# A minibinder against the acyltransferase YncA

A tryptophan, the only one in the site, sits on a loop of the L-amino acid N-acyltransferase YncA from Bacteroidota. The rest of the site is built from helices bearing aromatic and charged side chains, a stretch of strand, and further loops. The binder has 93 residues and meets this surface with three helices and a long loop between the second and third. Every structure here is predicted, and every binding outcome is inferred from those models without measurement.

Target sequence: MEKITIRDVRKEDCPRIMELIQELAVYEKAPEAVTVTFEEFEAAGFGENPVWKAFAAVHTDNDQETIVGFALYYVRYSTWKGCRLYLEDLVVTESFRGKRIGHLLFERLFEEVREKKFNGINWQVLEWNEPAIRFYKKLNASFDPEWWNASIDF

Starting binder: EEELVARSEEERAELLRILQERLRRNGTDELWEAYLELLRALADPDDDFDPFDDPALADPDSPEGQEKLRRWRERRARRAAAGEEPREIRIRV

Here is the predicted structure of the unmutated complex.
Amino acid sequence: MEKITIRDVRKEDCPRIMELIQELAVYEKAPEAVTVTFEEFEAAGFGENPVWKAFAAVHTDNDQETIVGFALYYVRYSTWKGCRLYLEDLVVTESFRGKRIGHLLFERLFEEVREKKFNGINWQVLEWNEPAIRFYKKLNASFDPEWWNASIDF
Amino acid sequence: EEELVARSEEERAELLRILQERLRRNGTDELWEAYLELLRALADPDDDFDPFDDPALADPDSPEGQEKLRRWRERRARRAAAGEEPREIRIRV
């Protein structure tokens, strides 16, 4: 029987998570944009001072398990509102898109907000992603387009 | 103990606001389960778009992304022209 389940990402999953990260970068025509090494990525999740946590979407077919998506977050501290869940990546592999796996991952993030007692959840959405924006508005999400994401790379 | 019903977009937004406000004040397991049930009910089972995992919309010039947006807009227009009502949502809180 075929099914999708959500679980915590384990250290052993990191190679597959990096594959999915690279898949997205290639799809977005930025294959060289992923410059973090595997070792740096793995340590940031499972080292002495973890920065990120993630959930895997696992497809099971006749006892064969494959990670087909993930959601990865880190804690964003707001000096006004305290600790919040910041969703950095939510990725589903191409062959499994359109199967509501993104909704399952997002639901797990809301459960994480409850479990960790975060004071909210933040993410970004492309301004032309009209279907996503309409869905987020149904959730009463707040949008703040007046704040630009500024950066300098070193 | 309380059953809340929403039949319109306005009623759904108000129900969600009420649940979010109650969760901020006192996040019981029952309130969280009601909130998660509402989140599931907001997903349209006939919509082939998943807003959280479709990178085709990452590039506004992508032919695949443009076609997905066009089809999504057409589905919304057909539903509006047909006078389709939102699904009724019932949540126990």

Each step alters the best design so far, the incumbent, and is judged against it.

## The third helix and the face of the second

The predicted binding call for tryptophan 72 to alanine is a loss. In the starting design, this indole on the binder's third helix lies against target Glu130, Pro131 and Arg134. The variant cannot be placed reliably on the target, plausibly because a methyl group cannot cover the proline ring and neighbouring side chains as a broad aromatic face does. Trp72 stays.

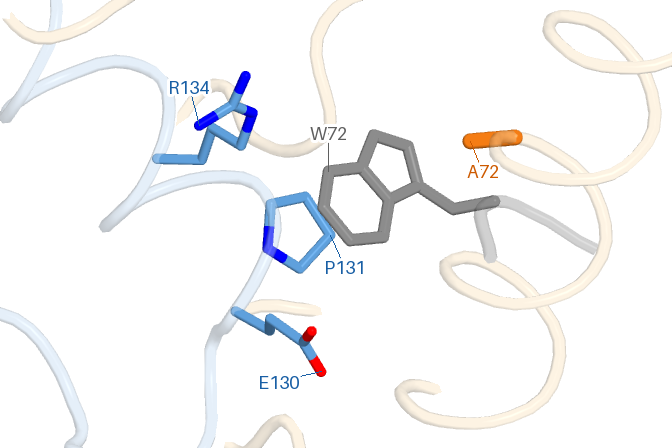
Tryptophan 72 to alanine, laid onto the earlier pose, with the old side chain gray, the new one orange, and target Glu130, Pro131 and Arg134 blue. The close-ups each come from a single predicted structure, whose polar contacts are dashed; the discussion ignores those that don't recur across predictions.

Combining leucine 39 to glutamate, leucine 57 to tyrosine and aspartate 59 to glutamate probably impairs binding, the models suggest. Leu39, on the second helix, touches target Phe110 and Leu139. In the binder's loop, Leu57 makes a backbone hydrogen bond to target Trp128, while Asp59 only grazes the surface. No dependable pose emerges. A carboxylate among hydrophobic residues is a likely cause, although the step does not separate the three substitutions.

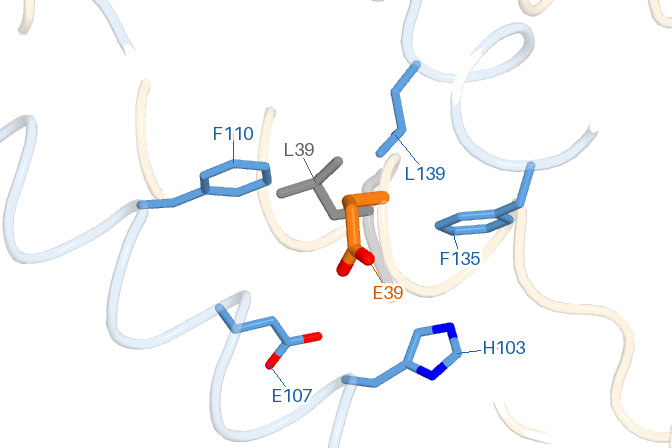
Leucine 39 to glutamate, with target His103, Glu107, Phe110, Phe135 and Leu139.

## Charge pairs and a loop proline

For arginine 40 to lysine, the predicted call is little or no change. The arginine, on the second helix, forms a salt bridge with target Glu107. Lysine still rests against that glutamate but loses the bridge, suggesting that the ion pair contributes little. The incumbent stands.

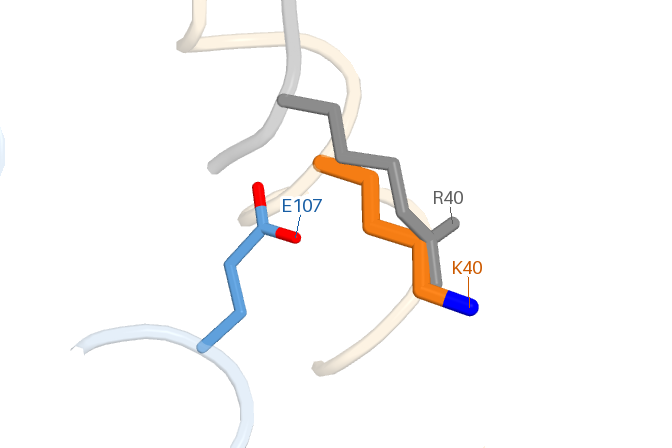
Arginine 40 to lysine, beside target Glu107.

In silico, the affinity of the proline 55 to alanine variant is on par with the incumbent's. The loop proline lies against target Leu24, Tyr27 and Arg97, whereas alanine merely brushes Tyr27. Nearby backbone hydrogen bonds to target Tyr27 and Trp128 also disappear. A new contact between binder Phe49 and target Phe135 may partly compensate. Proline is retained.

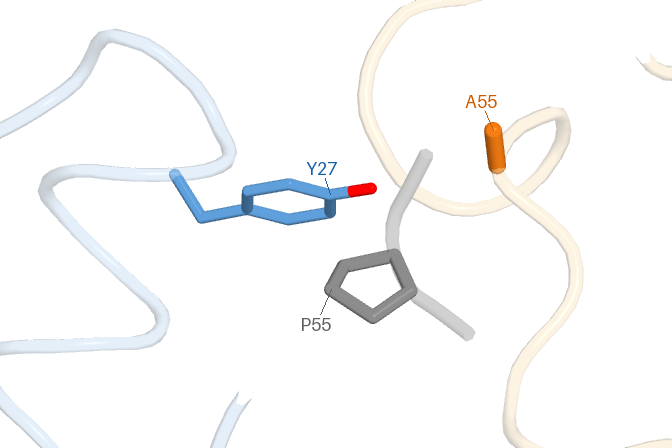
Proline 55 to alanine near target Tyr27, with the old binder laid onto the new pose.

In the presence of arginine 40 to alanine, predicted binding appears unaffected. Alanine gives up both the salt bridge and nearly all the packing against target Glu107. Together with the lysine result, this fits an ion pair whose attraction roughly repays the cost of shedding water. The substitution is not adopted.

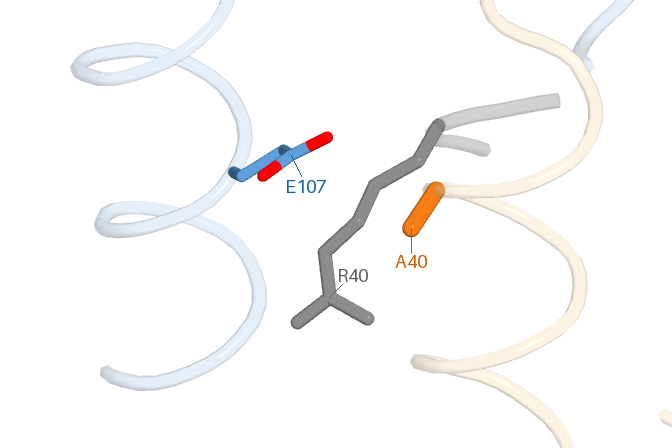
Arginine 40 to alanine, beside target Glu107.

With arginine 73 to lysine in place, modelled binding stays level. Either side chain reaches from the third helix to form a salt bridge with target Glu130, so the chemistry is largely conserved. The starting design remains the incumbent.

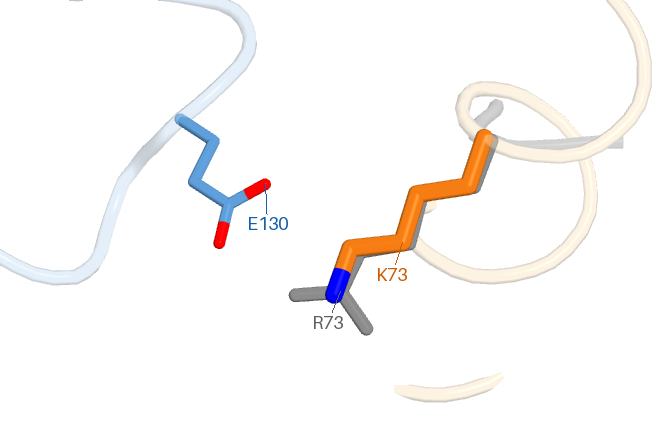
Arginine 73 to lysine, beside target Glu130.

## The long loop and the ends of the second helix

The computed call for alanine 43 to serine, proline 51 to leucine and tryptophan 72 to tyrosine together is a gain. At the end of the second helix, Ser43 keeps alanine's contact with target His103 and adds a hydrogen bond to target Arg100. In the loop, Pro51 touches target His103, Ala132 and Phe135, whereas Leu51 reaches Leu90, Phe135 and Tyr136, a hydrophobic group suited to a branched aliphatic chain. Tyr72 holds target Glu130 and Pro131 but loses Arg134.

The binder also shifts, and no single substitution can take the credit. All three pass into the new incumbent.

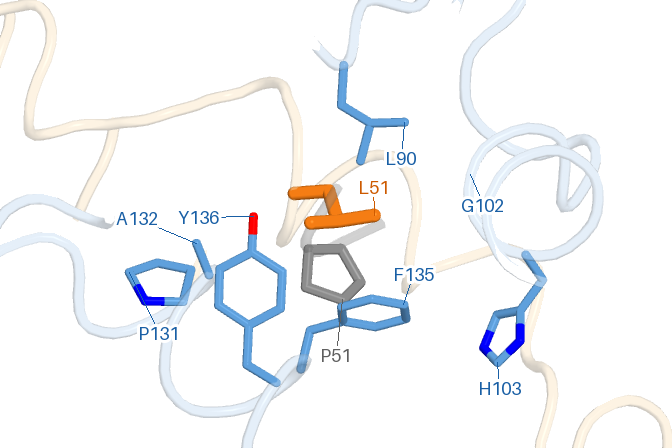
Proline 51 to leucine, among target Leu90, Gly102, His103, Pro131, Ala132, Phe135 and Tyr136.

Alanine 56 to threonine is expected to impair binding. This loop alanine rests on target Trp128, while threonine meets target Tyr27 in a shifted pose, and binder Phe49 leaves target Arg97 and Gly98 for Phe135 and Tyr136. A β-branched residue may disturb the loop's preferred shape. Alanine stays.

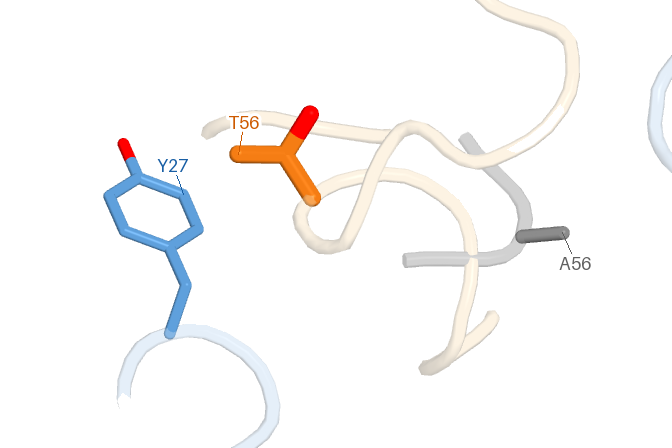
Alanine 56 to threonine near target Tyr27, with the old binder laid onto the new pose.

For aspartate 29 to proline, the prediction is essentially unchanged binding. The aspartate's salt bridge to target Arg114 goes, and proline finds no lasting partner. The position lies at the start of the second helix, where proline is often tolerated. The incumbent keeps aspartate.

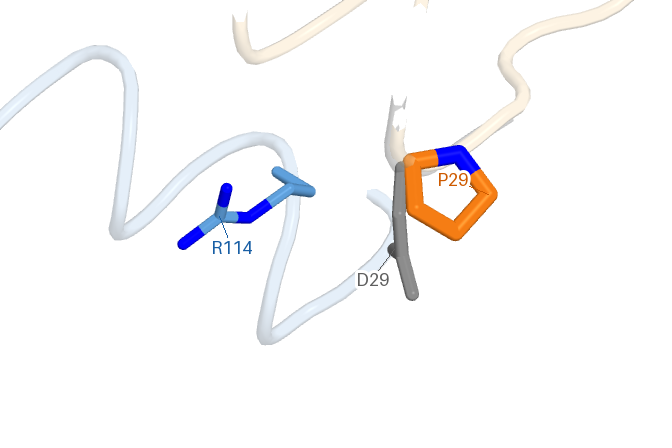
Aspartate 29 to proline, beside target Arg114.

The computed affinity of the leucine 51 to alanine variant declines relative to the incumbent. Leucine's packing against target Leu90, Phe135 and Tyr136 gives way to glancing contacts with Leu90, Arg97 and Asn129. The pose moves, and binder Phe49 reaches target Gly102 and Phe106, apparently without making up for the lost hydrophobic bulk. Leu51 is kept.

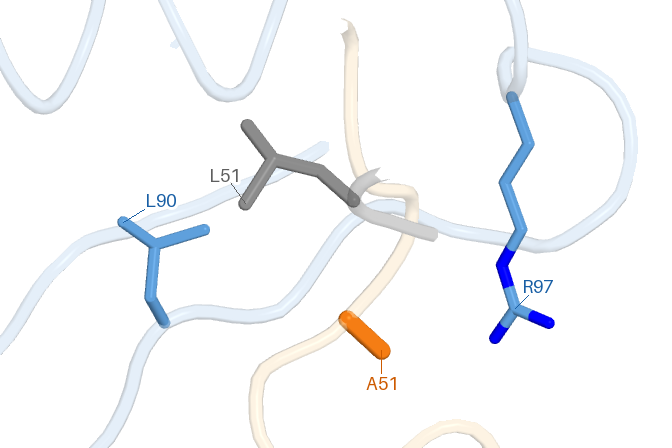
Leucine 51 to alanine near target Leu90 and Arg97, with the old binder laid onto the new pose.

In the presence of aspartate 29 to proline, aspartate 48 to glutamate and proline 55 to glutamate, predicted binding appears greatly diminished. In the incumbent's loop, Asp48 hydrogen-bonds to the target backbone from Gly98 through Gly102, while Pro55 only skims target Pro131. The variant has no convincing pose. Since Pro29 is tolerated alone, suspicion falls on the loop substitutions. An extra methylene could displace the carboxylate at 48, though the new charge at 55 may also matter.

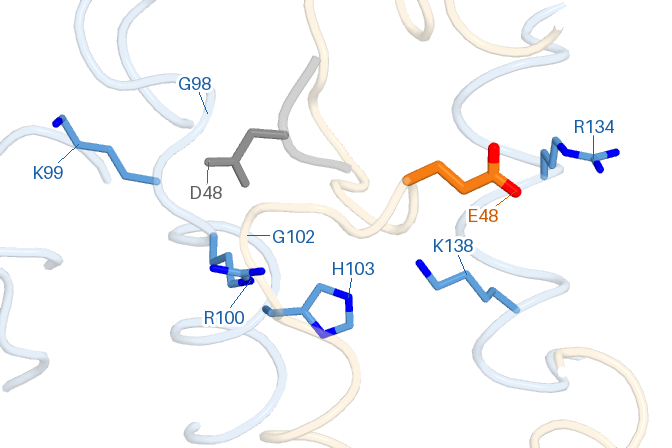
Aspartate 48 to glutamate, laid onto the earlier pose, with target Gly98, Lys99, Arg100, Gly102, His103, Arg134 and Lys138.

## The helices over target Phe110 and Leu139

With leucine 16 to alanine in place, predicted binding rises. The leucine, on the first helix, contacts target Leu139 and Asn140, and alanine keeps only Leu139. The binder resettles, bringing its Glu9 against target Lys138 and into a salt bridge with target Arg134. The smaller side chain may let the helix seat more favourably. This variant becomes the incumbent.

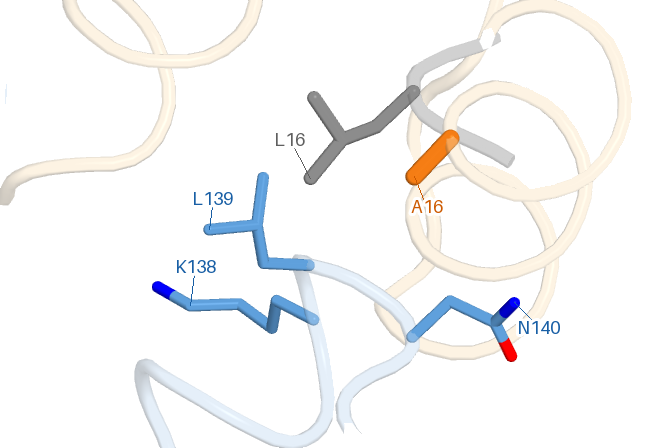
Leucine 16 to alanine, with target Lys138, Leu139 and Asn140.

The modelled call for tyrosine 35 to glutamine is a large loss. Tyr35 projects from the second helix onto target Phe110, and without it no reliable complex forms in the models. A flexible polar amide is presumably a poor replacement for ring-against-ring packing.

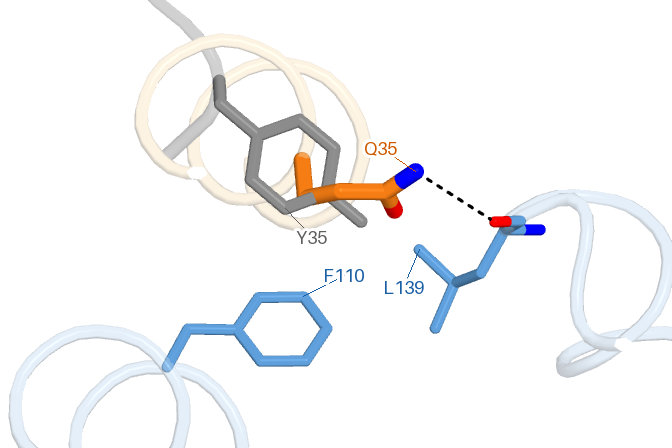
Tyrosine 35 to glutamine, with target Phe110 and Leu139.

Together, tryptophan 32 to tyrosine, leucine 39 to proline and arginine 76 to glutamate are predicted to impair binding severely. In the incumbent, Trp32 covers target Val113 and Arg114, and Leu39 sits among target Phe106, Glu107, Phe110, Phe135 and Leu139. Arg76, on the third helix, lies near the like charge of target Arg134.

The variant's placement is uncertain. Charge reversal at 76 might be helpful alone, but proline within the second helix probably distorts it as well as removing leucine's packing. The individual effects remain unresolved, and none of the three is kept.

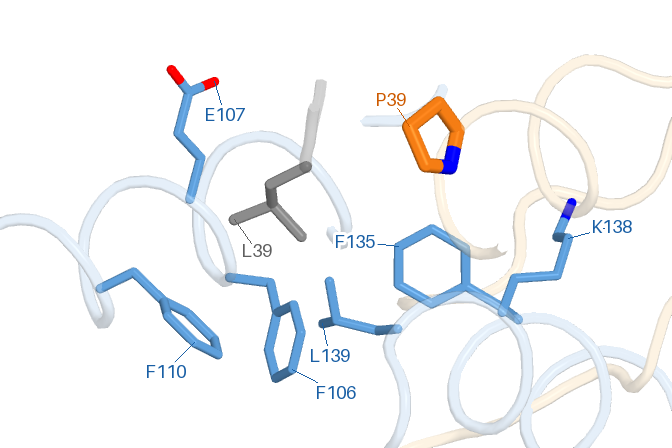
Leucine 39 to proline, laid onto the earlier pose, with target Phe106, Glu107, Phe110, Phe135, Lys138 and Leu139.

## The loop's middle and the third helix

For leucine 51 to alanine, now on the incumbent carrying Ala16, the predicted call is no appreciable change. Here leucine contacts target Gly102, His103, Phe106, Phe135 and Tyr136. Alanine manages only Ala132 and Phe135, but binder Phe52 also comes against target Phe135. That adjustment may explain why a substitution that is costly in the earlier pose is tolerated in this one. Leucine remains.

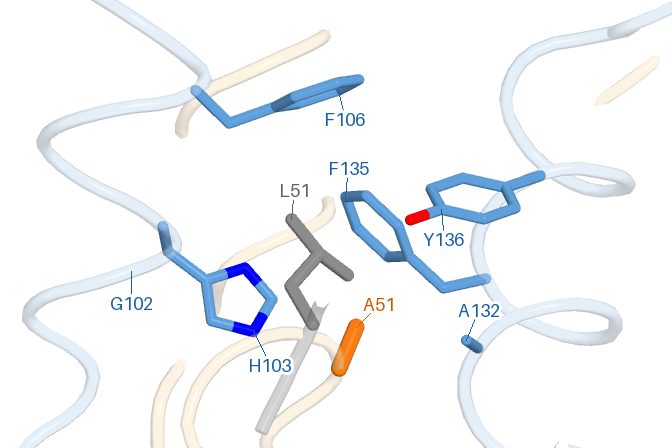
Leucine 51 to alanine, among target Gly102, His103, Phe106, Ala132, Phe135 and Tyr136.

In silico, the affinity of the tyrosine 72 to tryptophan variant improves over the incumbent. Both rings lie on target Glu130 and Pro131, but the larger indole packs against target Arg134, where tyrosine offers a hydrogen bond. Broad contact seems to be worth more here, which agrees with the alanine result and suggests that the earlier triple substitution gains despite its tyrosine. Trp72 is carried forward.

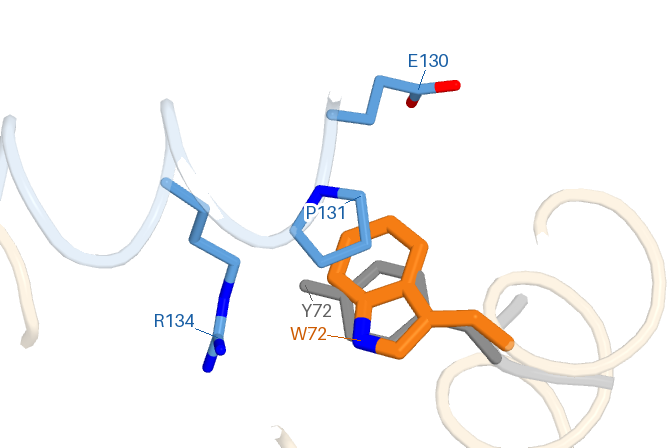
Tyrosine 72 to tryptophan, with target Glu130, Pro131 and Arg134.

In the presence of aspartate 50 to glutamate, modelled binding appears diminished. The loop aspartate hydrogen-bonds to the backbone of target Gly98 and Arg100. Glutamate keeps the Gly98 bond and leans on target Arg97, while binder Leu51 loses target Leu90 and binder Phe52 loses target Val92 and Arg97. The charge is unchanged, so the added length is the likely fault. Asp50 stays.

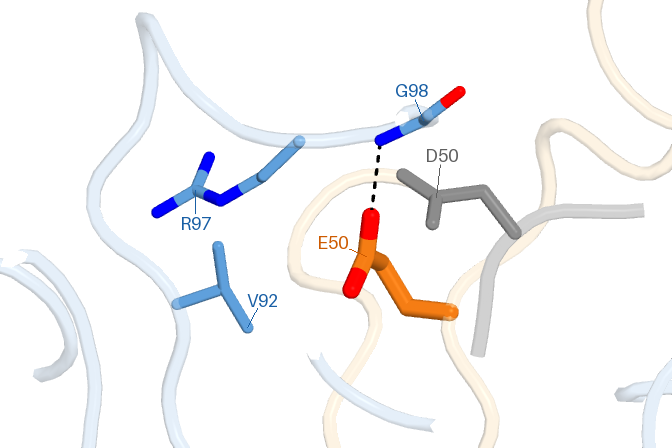
Aspartate 50 to glutamate near target Val92, Arg97 and Gly98, with the old binder laid onto the new pose.

## The interface as a whole

The best design carries leucine 16 to alanine, alanine 43 to serine and proline 51 to leucine. It is predicted to bind far better than the start, and its interface is modelled with confidence.

Final binder: EEELVARSEEERAELARILQERLRRNGTDELWEAYLELLRALSDPDDDFDLFDDPALADPDSPEGQEKLRRWRERRARRAAAGEEPREIRIRV

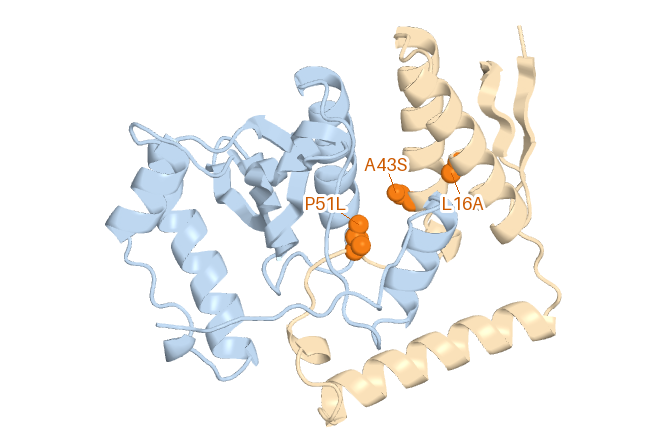
The final complex, with the target pale blue, the binder pale orange and the side chains that differ from the start as orange spheres.

The predictions favor an intact, hydrophobic second helix, with aromatic Tyr35 on target Phe110 and aliphatic Leu39 among target Phe106, Phe110 and Leu139. They also favor tryptophan at binder position 72, across target Pro131 and Arg134, and a small residue at binder position 16. In the loop they prefer a short carboxylate at 50, facing the backbone of target Gly98 and Arg100. Binder Leu51 suits the target's aromatic cluster, although its value depends on the pose, and binder Ser43 adds hydrogen bonding whose separate worth is untested.

The salt bridges from binder positions 29 and 40 appear individually dispensable, and lysine serves as well as arginine at 73. The models disfavor replacing the binder's ring at 35 with a polar amide, shrinking the ring at 72, branching at 56 and lengthening the acid at 50. Less directly, they also warn against a longer acid at 48 and against charge or proline at 39.